Student: The target is a DUF5615 domain-containing protein from Mucilaginibacter.

Target sequence: MKFLIDAQISPLLCDILKQKGYDTKHVRELMIGTLTSDSIIMDSADQENRVMITKDYDFYYAHFMYKKPSKLLLITLGNTKNRILFDSIRDNIALIESLFENYDFLELNSEGVVIREI

Starting nanobody, numbered sequentially: QVQLVESGGGLVQAGGSLRLSCAASRSTISNAILGWYRQAPGKQRELVADILPNGIARYADSVKGRFTIARDNAKNTAYLQMNSLKPEDTAVYYCNALLKSGSVRSLWGQGTQVTVSS

Modelled complex:
């Protein structure tokens, strides 16, 4: 399973996911100077079959309307310390991987994982 | 704090109709993605319908053609019109709002019971 981590999330999450054996990139690795647009980010995720991980409303609005990015994990933990996010990912990543076999849109909140797909 | 309060649940005979309401306080939901979920005893909470700020809606196959989600931004309220109710529609129904902010926020109501007798 492959991931693309959005700019608002620490690159250290990539290291955690890589250590667990997941092919993970951060948006910073797509650097085209300062001009890495949301469209380029979403195209990269879809071309490489990556689940996009984001806190940003705009990416999930695009998924709802256009199925782009095609697979989305929305983080709704709020304004939390990185350690809390990292622990939540560690605790839930096996369930998240399993659910993405059949679904395209998941939310990770303080209570766990919610399937946001019809 | 933004709060969501569901109402309109109750006991109804098969073939009947109910209209659920979800009123938001302390913040506008005009830019929110609004959803109705349901959870029957011993089952996982499932998405029933959701609706974008622009009014585009999606429905689970099990309710398509019988349920209608609507939003009234002036009243800060979401609705679920449930027609042709079946015993399998029996569940606690939860309102959800995804609010645009710096990081997206996911808000849940406490739920309203819908019971459909045969």
């Amino acid at each position: 399973m492959k991931f693309l981590i959005d700019a608002q999330i620490s690159p250290l999450l990539c290291d955690i996911l890589k250590q667990k054996g997941y092919d993970t990139k951060h948006v910073r690795e797509l650097m085209i100077g300062t001009l890495t647009s949301d469209s380029i980010i979403m195209d990269s995720a879809d071309q490489e079959n990556r689940v996009m991980i984001t806190k940003d409303y705009d990416f999930y609005y695009a998924h709802f309307m256009y199925k782009k990015p095609s697979k989305l994990l929305l983080i709704t933990l709020g304004n939390t310390k990185n350690r809390i996010l990292f622990d939540s990912i560690r605790d839930n990543i096996a369930l998240i991987e399993s659910l993405f076999e059949n679904y395209d849109f998941l939310e990770l909140n303080s209570e766990g994982v919610v399937i946001r797909e019809i | 704090q933004v709060q969501l309060v569901e109402s309109g649940g109750g006991l109804v005979q098969a073939g009947g109709s109910l209209r659920l309401s979800c009123a938001a306080s302390r913040s506008t939901i005009s830019n929110a993605i609004l959803g109705w979920y349901r959870q029957a005893p011993g089952k996982q909470r499932e998405l029933v319908a959701d609706i974008l700020p622009n009014g585009i809606a999606r429905y689970a196959d099990s309710v398509k053609g019988r349920f209608t989600i609507a939003r009234d931004n002036a009243k800060n309220t979401a609705y679920l019109q449930m027609n042709s109710l079946k015993p399998e529609d029996t569940a606690v129904y939860y309102c959800n709002a995804l609010l645009k902010s710096g990081s997206v926020r996911s808000l849940w109501g406490q739920g309203t019971q819908v019971t459909v007798s045969s």

Tutor: All structures and binding outcomes here come from computation, not measurement.

Student: What does Pro53Thr/Tyr59Phe do to the strength of the complex?

Tutor: It is predicted to weaken it greatly. These CDR2 residues only graze target Tyr57 and Ile118, respectively, yet the variant has no reliable pose. Proline may help shape the loop, but the swaps can't be separated.

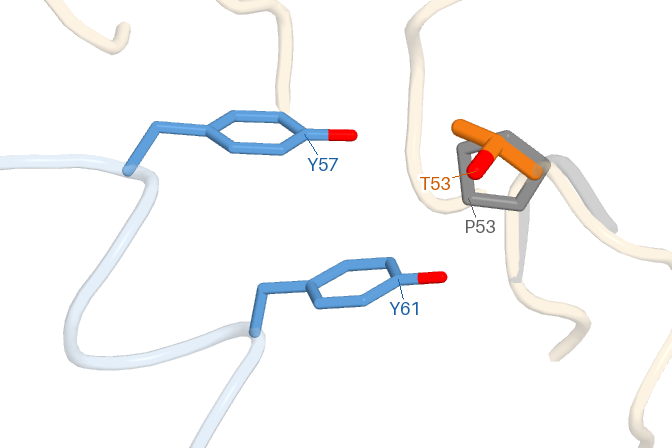
Pro53Thr near target Tyr57 and Tyr61, overlaid on the earlier pose, with the old side chain gray, the new orange and target residues blue. The close-ups each come from a single predicted structure, whose polar contacts are dashed; a bond that most other predictions lack is treated as absent in the text.

Student: What does Val104Pro do to affinity?

Tutor: It raises predicted affinity. In CDR3, valine lies against target Lys55, Tyr57 and Leu74, with a backbone hydrogen bond to Lys55. Proline bonds to the backbone of target Gly78 instead, and binder Leu98 gains contact with target Tyr57 and Thr76. The rigid ring may settle the loop more favorably. This becomes the working design.

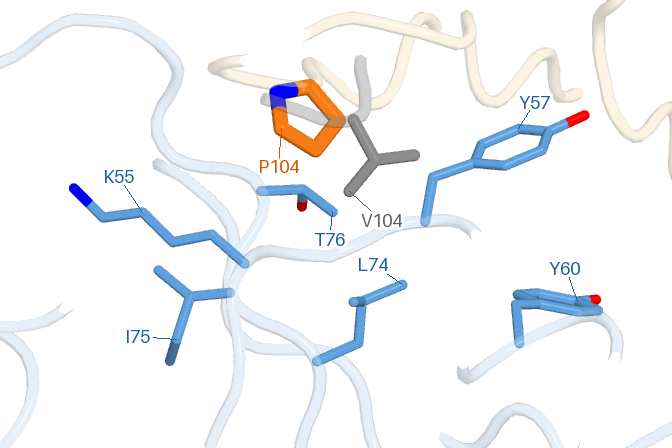
Val104Pro with target Lys55, Tyr57, Tyr60, Leu74, Ile75 and Thr76.

Student: Should I prioritize Ser103Asp?

Tutor: There's no particular reason to; predicted binding is about the same. Aspartate keeps this CDR3 serine's contacts with target Gly78 and Asn79 and adds a salt bridge to Lys55. The cost of shedding water may offset that attraction.

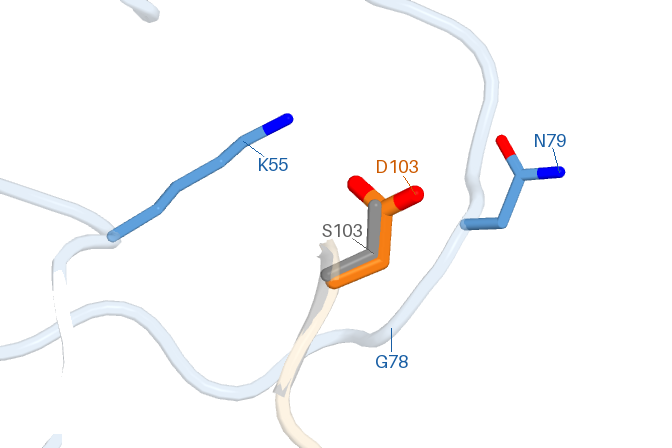
Ser103Asp with target Lys55, Gly78 and Asn79.

Student: How does Leu99Met look for binding?

Tutor: Unremarkable, with little predicted change. Either side chain at this CDR3 position only brushes target Tyr57. Nearby, binder Arg105 gains hydrogen bonds to the target backbone, while binder Lys100 loses its salt bridge to target Asp58. The working design keeps leucine.

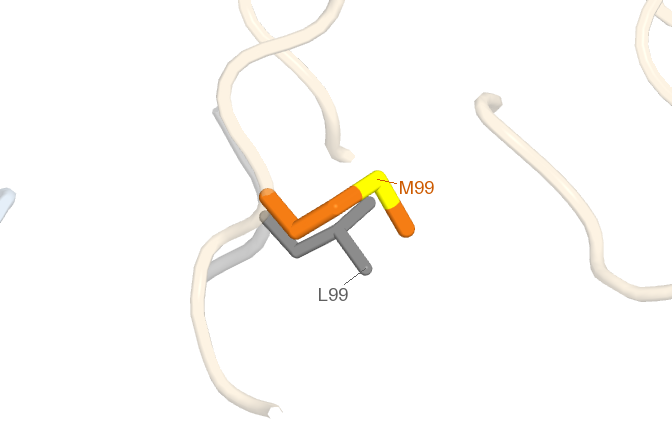
Leu99Met, with no target residue close enough to draw.

Student: Briefly, what is the expected effect of Leu52Asn/Pro104Val?

Tutor: It is expected to diminish binding sharply. Leu52 in CDR2 rests on target Tyr61, Phe64 and Met65. Asparagine bonds to Phe64's backbone but loses Tyr61, and the restored valine meets target Tyr57, Asp58 and Tyr61 as the pose shifts. A polar residue may suit that hydrophobic patch poorly, though the helpful proline is gone too.

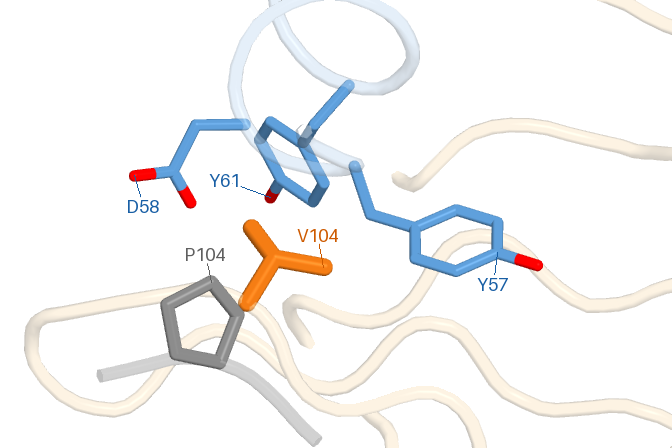
Pro104Val with target Tyr57, Asp58 and Tyr61, the old binder overlaid on the new pose.

Student: Does Leu52Pro/Lys100Phe improve on the working design?

Tutor: No, predicted binding declines. Proline keeps only target Phe64 of leucine's partners. In CDR3, phenylalanine retains lysine's contact with target Tyr57 and adds Tyr60 and Leu74, but can't form the Asp58 salt bridge. Binder Asn31 and Asp50 also lose hydrogen bonds. The new aromatic packing apparently doesn't cover these losses.

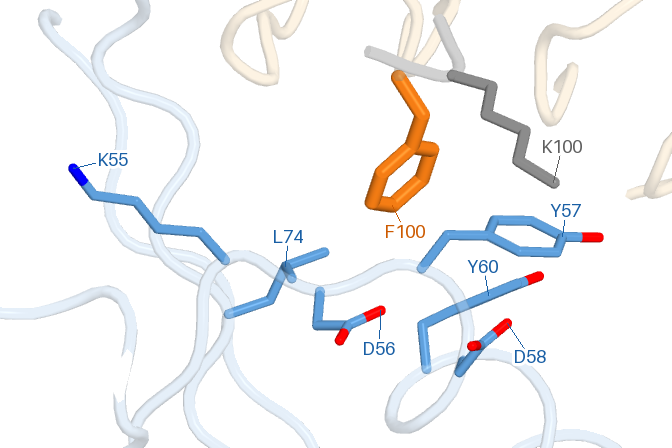
Lys100Phe with target Lys55, Asp56, Tyr57, Asp58, Tyr60 and Leu74.

Student: What does Asn31Trp/Arg58Val do to the strength of the complex?

Tutor: It weakens it greatly in the model. Asn31 in CDR1 makes a backbone hydrogen bond to target Tyr57, which tryptophan hardly reaches. Arg58 in CDR2 lies along target Phe64 and Ile118 and bonds to the backbone of Arg116, while the short valine retains only Phe64. Either loss could matter.

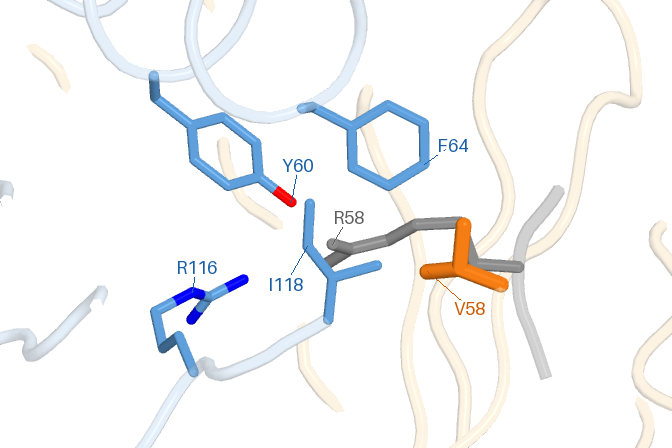
Arg58Val with target Tyr60, Phe64, Arg116 and Ile118.

Student: What does Asp50Arg/Arg105His do to affinity?

Tutor: Predicted affinity drops steeply, and no dependable pose emerges. Asp50 in CDR2 hydrogen-bonds to target Tyr60 and touches Phe64, while Arg105 in CDR3 rests against target Gly78. A long, positive side chain may not fit the aspartate's place, but the histidine could contribute too.

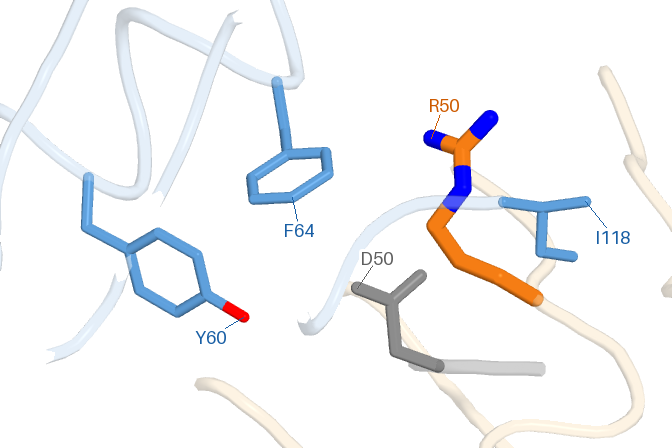
Asp50Arg with target Tyr60, Phe64 and Ile118.

Student: Should I prioritize Leu52His/Arg58Phe?

Tutor: No, predicted binding falls a long way, without a trustworthy pose. Both original residues touch target Phe64. Histidine is more polar than leucine, and phenylalanine can't supply arginine's hydrogen bond, so either could disrupt this patch.

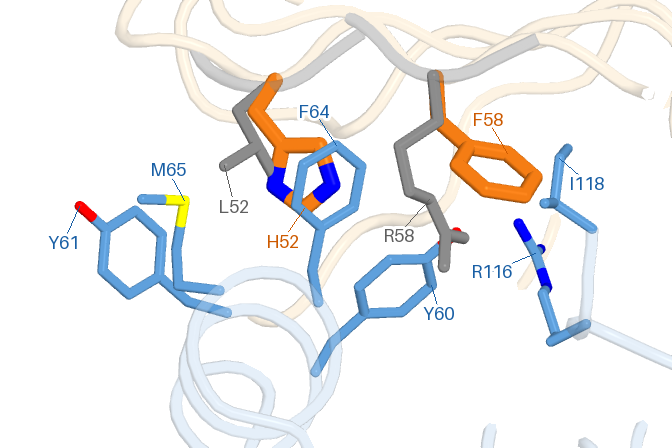
Leu52His/Arg58Phe overlaid on the earlier pose, with target Tyr60, Tyr61, Phe64, Met65, Arg116 and Ile118.

Student: How does Ser103Lys look?

Tutor: Predicted binding is essentially unchanged. Serine sits against target Gly78 and Asn79, whereas lysine just skims Asn79. Binder Arg105 gains hydrogen bonds, while binder Pro104 loses its own and Lys100 its salt bridge. With either charge tolerated, position 103 seems undemanding. Serine stays.

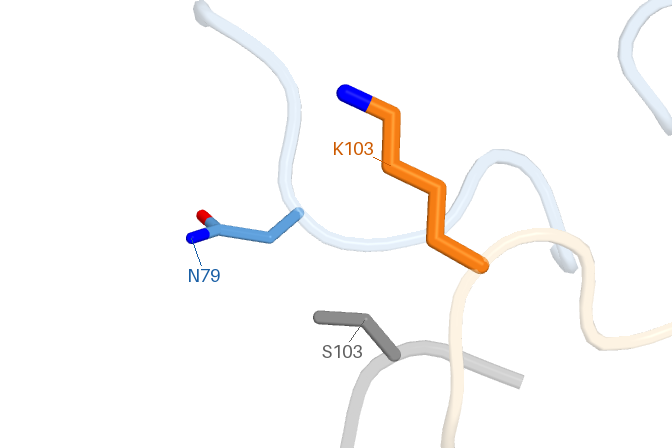
Ser103Lys with target Asn79, the old binder overlaid on the new pose.

Student: What is the expected effect of Arg58Tyr?

Tutor: Much weaker predicted binding, with no convincing pose. This single swap shows that binder position 58 matters in its own right. A stiff ring probably can't mimic arginine's flexible reach along target Phe64 and Ile118 to the Arg116 backbone.

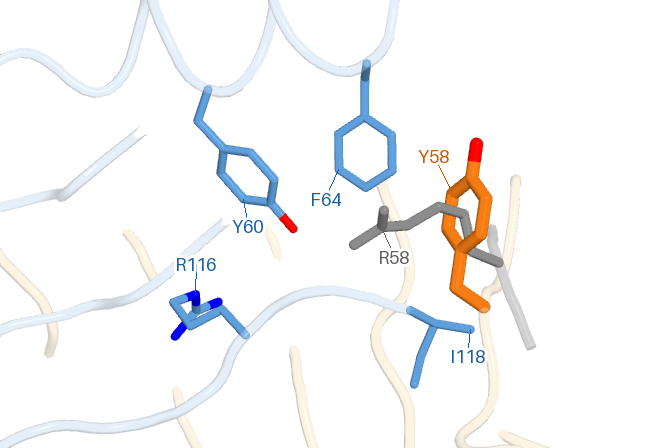
Arg58Tyr with target Tyr60, Phe64, Arg116 and Ile118.

Student: Does Ile56Lys/Leu98Ile bind better than the working design?

Tutor: Yes, predicted binding improves. In CDR2, lysine keeps isoleucine's contacts with target Phe64 and Met65, presumably through its hydrocarbon stem. In CDR3, Ile98 keeps leucine's contacts with target Tyr57, Tyr60 and Thr76 and adds Arg116. Binder Ser106 trades its hydrogen bond to Arg116 for a backbone bond with Thr76. The fit may be snugger, though neither swap can be credited alone. Both enter the working design.

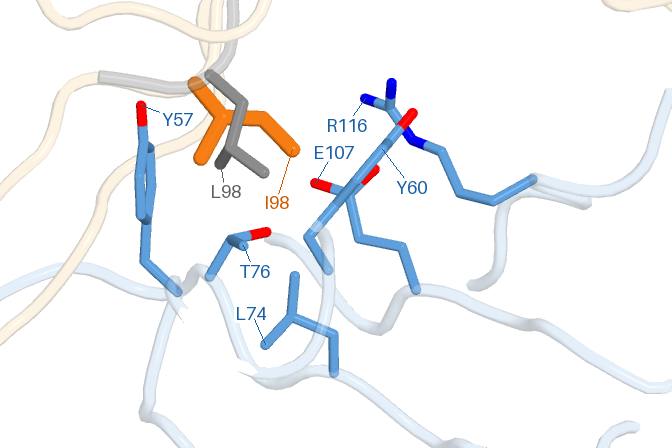
Leu98Ile with target Tyr57, Tyr60, Leu74, Thr76, Glu107 and Arg116.

Student: What does Ile98Tyr/Leu99Met do to the strength of the complex?

Tutor: It is predicted to strengthen it. Tyrosine keeps target Tyr57, Tyr60 and Thr76, exchanges Arg116 for Leu74 and hydrogen-bonds to the Lys55 backbone. Met99 only grazes target Tyr57, and binder Lys100 loses its salt bridge. Leu99Met alone changed little in an earlier design, so the tyrosine, which can both pack and bond, is the likelier cause. Both swaps carry forward.

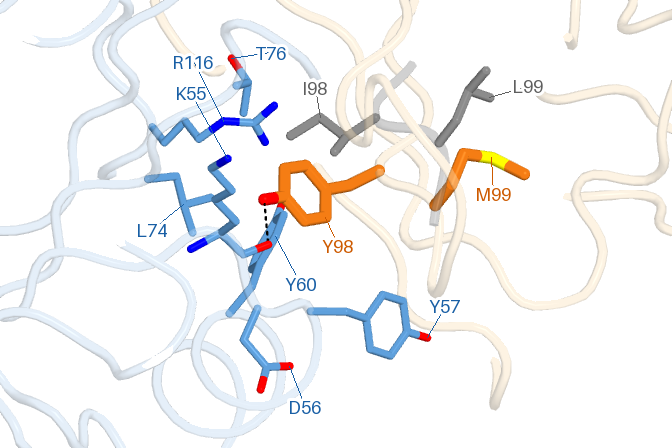
Ile98Tyr/Leu99Met with target Lys55, Asp56, Tyr57, Tyr60, Leu74, Thr76 and Arg116.

Student: What does Arg58Met/Lys100Met do to affinity?

Tutor: It lowers predicted affinity drastically, leaving no credible pose. By now Arg58 contacts only target Phe64, and Lys100 only target Tyr57. Methionine could plausibly do either job, so the contacts don't explain this. Removing two positive charges may matter.

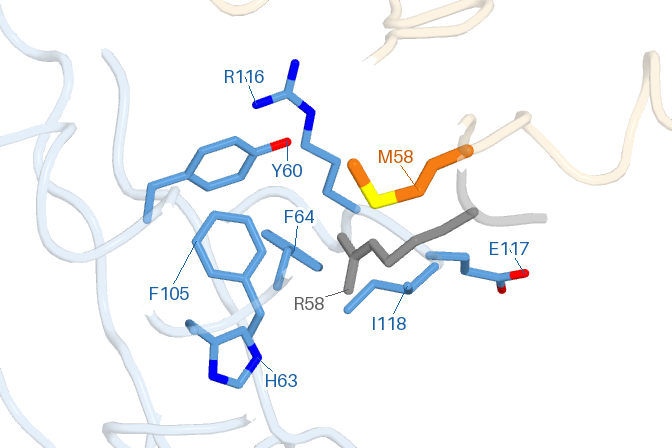
Arg58Met with target Tyr60, His63, Phe64, Phe105, Arg116, Glu117 and Ile118.

Student: Should I prioritize Ala32Leu/Tyr59Glu?

Tutor: Not especially; predicted binding holds steady. In CDR1, leucine hardly touches target Tyr57, just like alanine. Glutamate gives up Tyr59's faint contact with target Ile118. Both positions appear peripheral, and the working design stands.

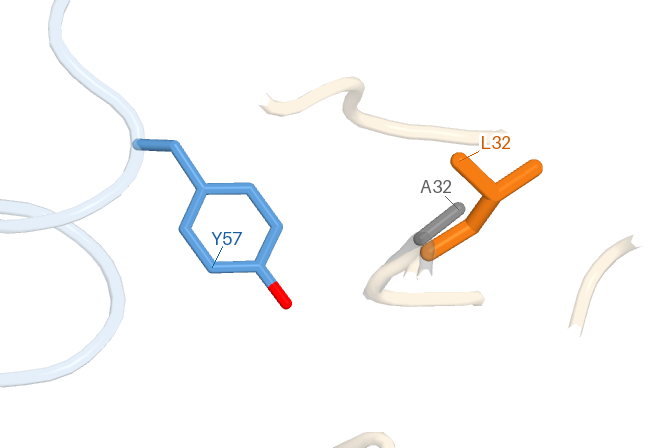
Ala32Leu with target Tyr57.

Student: How does Ala57Tyr/Arg58Thr look for binding?

Tutor: Very poor in the prediction, with no reliable pose. In CDR2, Ala57 merely brushes target Phe64, while Arg58 rests against it. Tyrosine may crowd the site, or threonine may be too short. The result fits the other variants lacking Arg58, without isolating the cause.

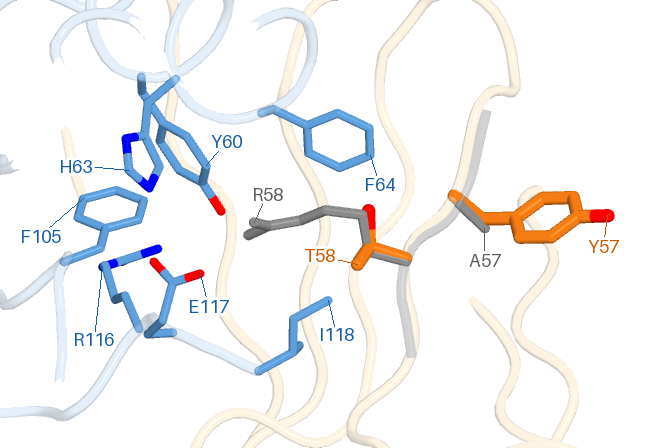
Ala57Tyr/Arg58Thr overlaid on the earlier pose, with target Tyr60, His63, Phe64, Phe105, Arg116, Glu117 and Ile118.

Student: Which design comes out best overall?

Tutor: The one carrying Ile56Lys/Leu98Tyr/Leu99Met/Val104Pro relative to the start. Its predicted binding is far better, and its interface is modelled with confidence.

Final sequence: QVQLVESGGGLVQAGGSLRLSCAASRSTISNAILGWYRQAPGKQRELVADILPNGKARYADSVKGRFTIARDNAKNTAYLQMNSLKPEDTAVYYCNAYMKSGSPRSLWGQGTQVTVSS

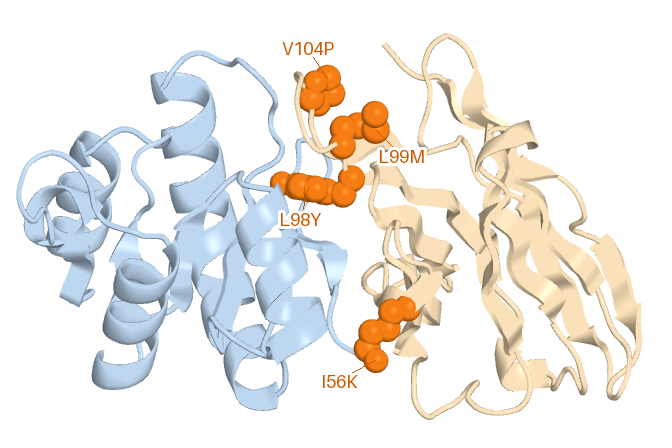
The whole final complex, with the target pale blue, the binder pale orange and side chains that differ from the start as orange spheres.

Student: What does this target want from a binder?

Tutor: The predictions favor covering its helical patch of Tyr57, Tyr60, Tyr61, Phe64 and Met65 with hydrophobic side chains, such as binder Ile33 and Leu52. Around them, binder Asn31, Asp50 and Asn54 hydrogen-bond to those tyrosines, and Lys56 and Arg58 lie against Phe64.

In CDR3, they favor proline over valine at 104, and probably tyrosine at 98, reaching target Leu74, Thr76 and the Lys55 backbone. Framework residues Tyr37, Arg45, Leu47 and Trp108 hold the target's C-terminal stretch, though no variant tests them.

Above all, the predictions argue against replacing binder Arg58. Changes to Asn31, Asp50, Leu52, Pro53 or Lys100 also look risky, but that evidence comes only from paired swaps. Binder positions 32, 59, 99 and 103 appear more forgiving, and an added salt bridge at 103 brings no predicted gain.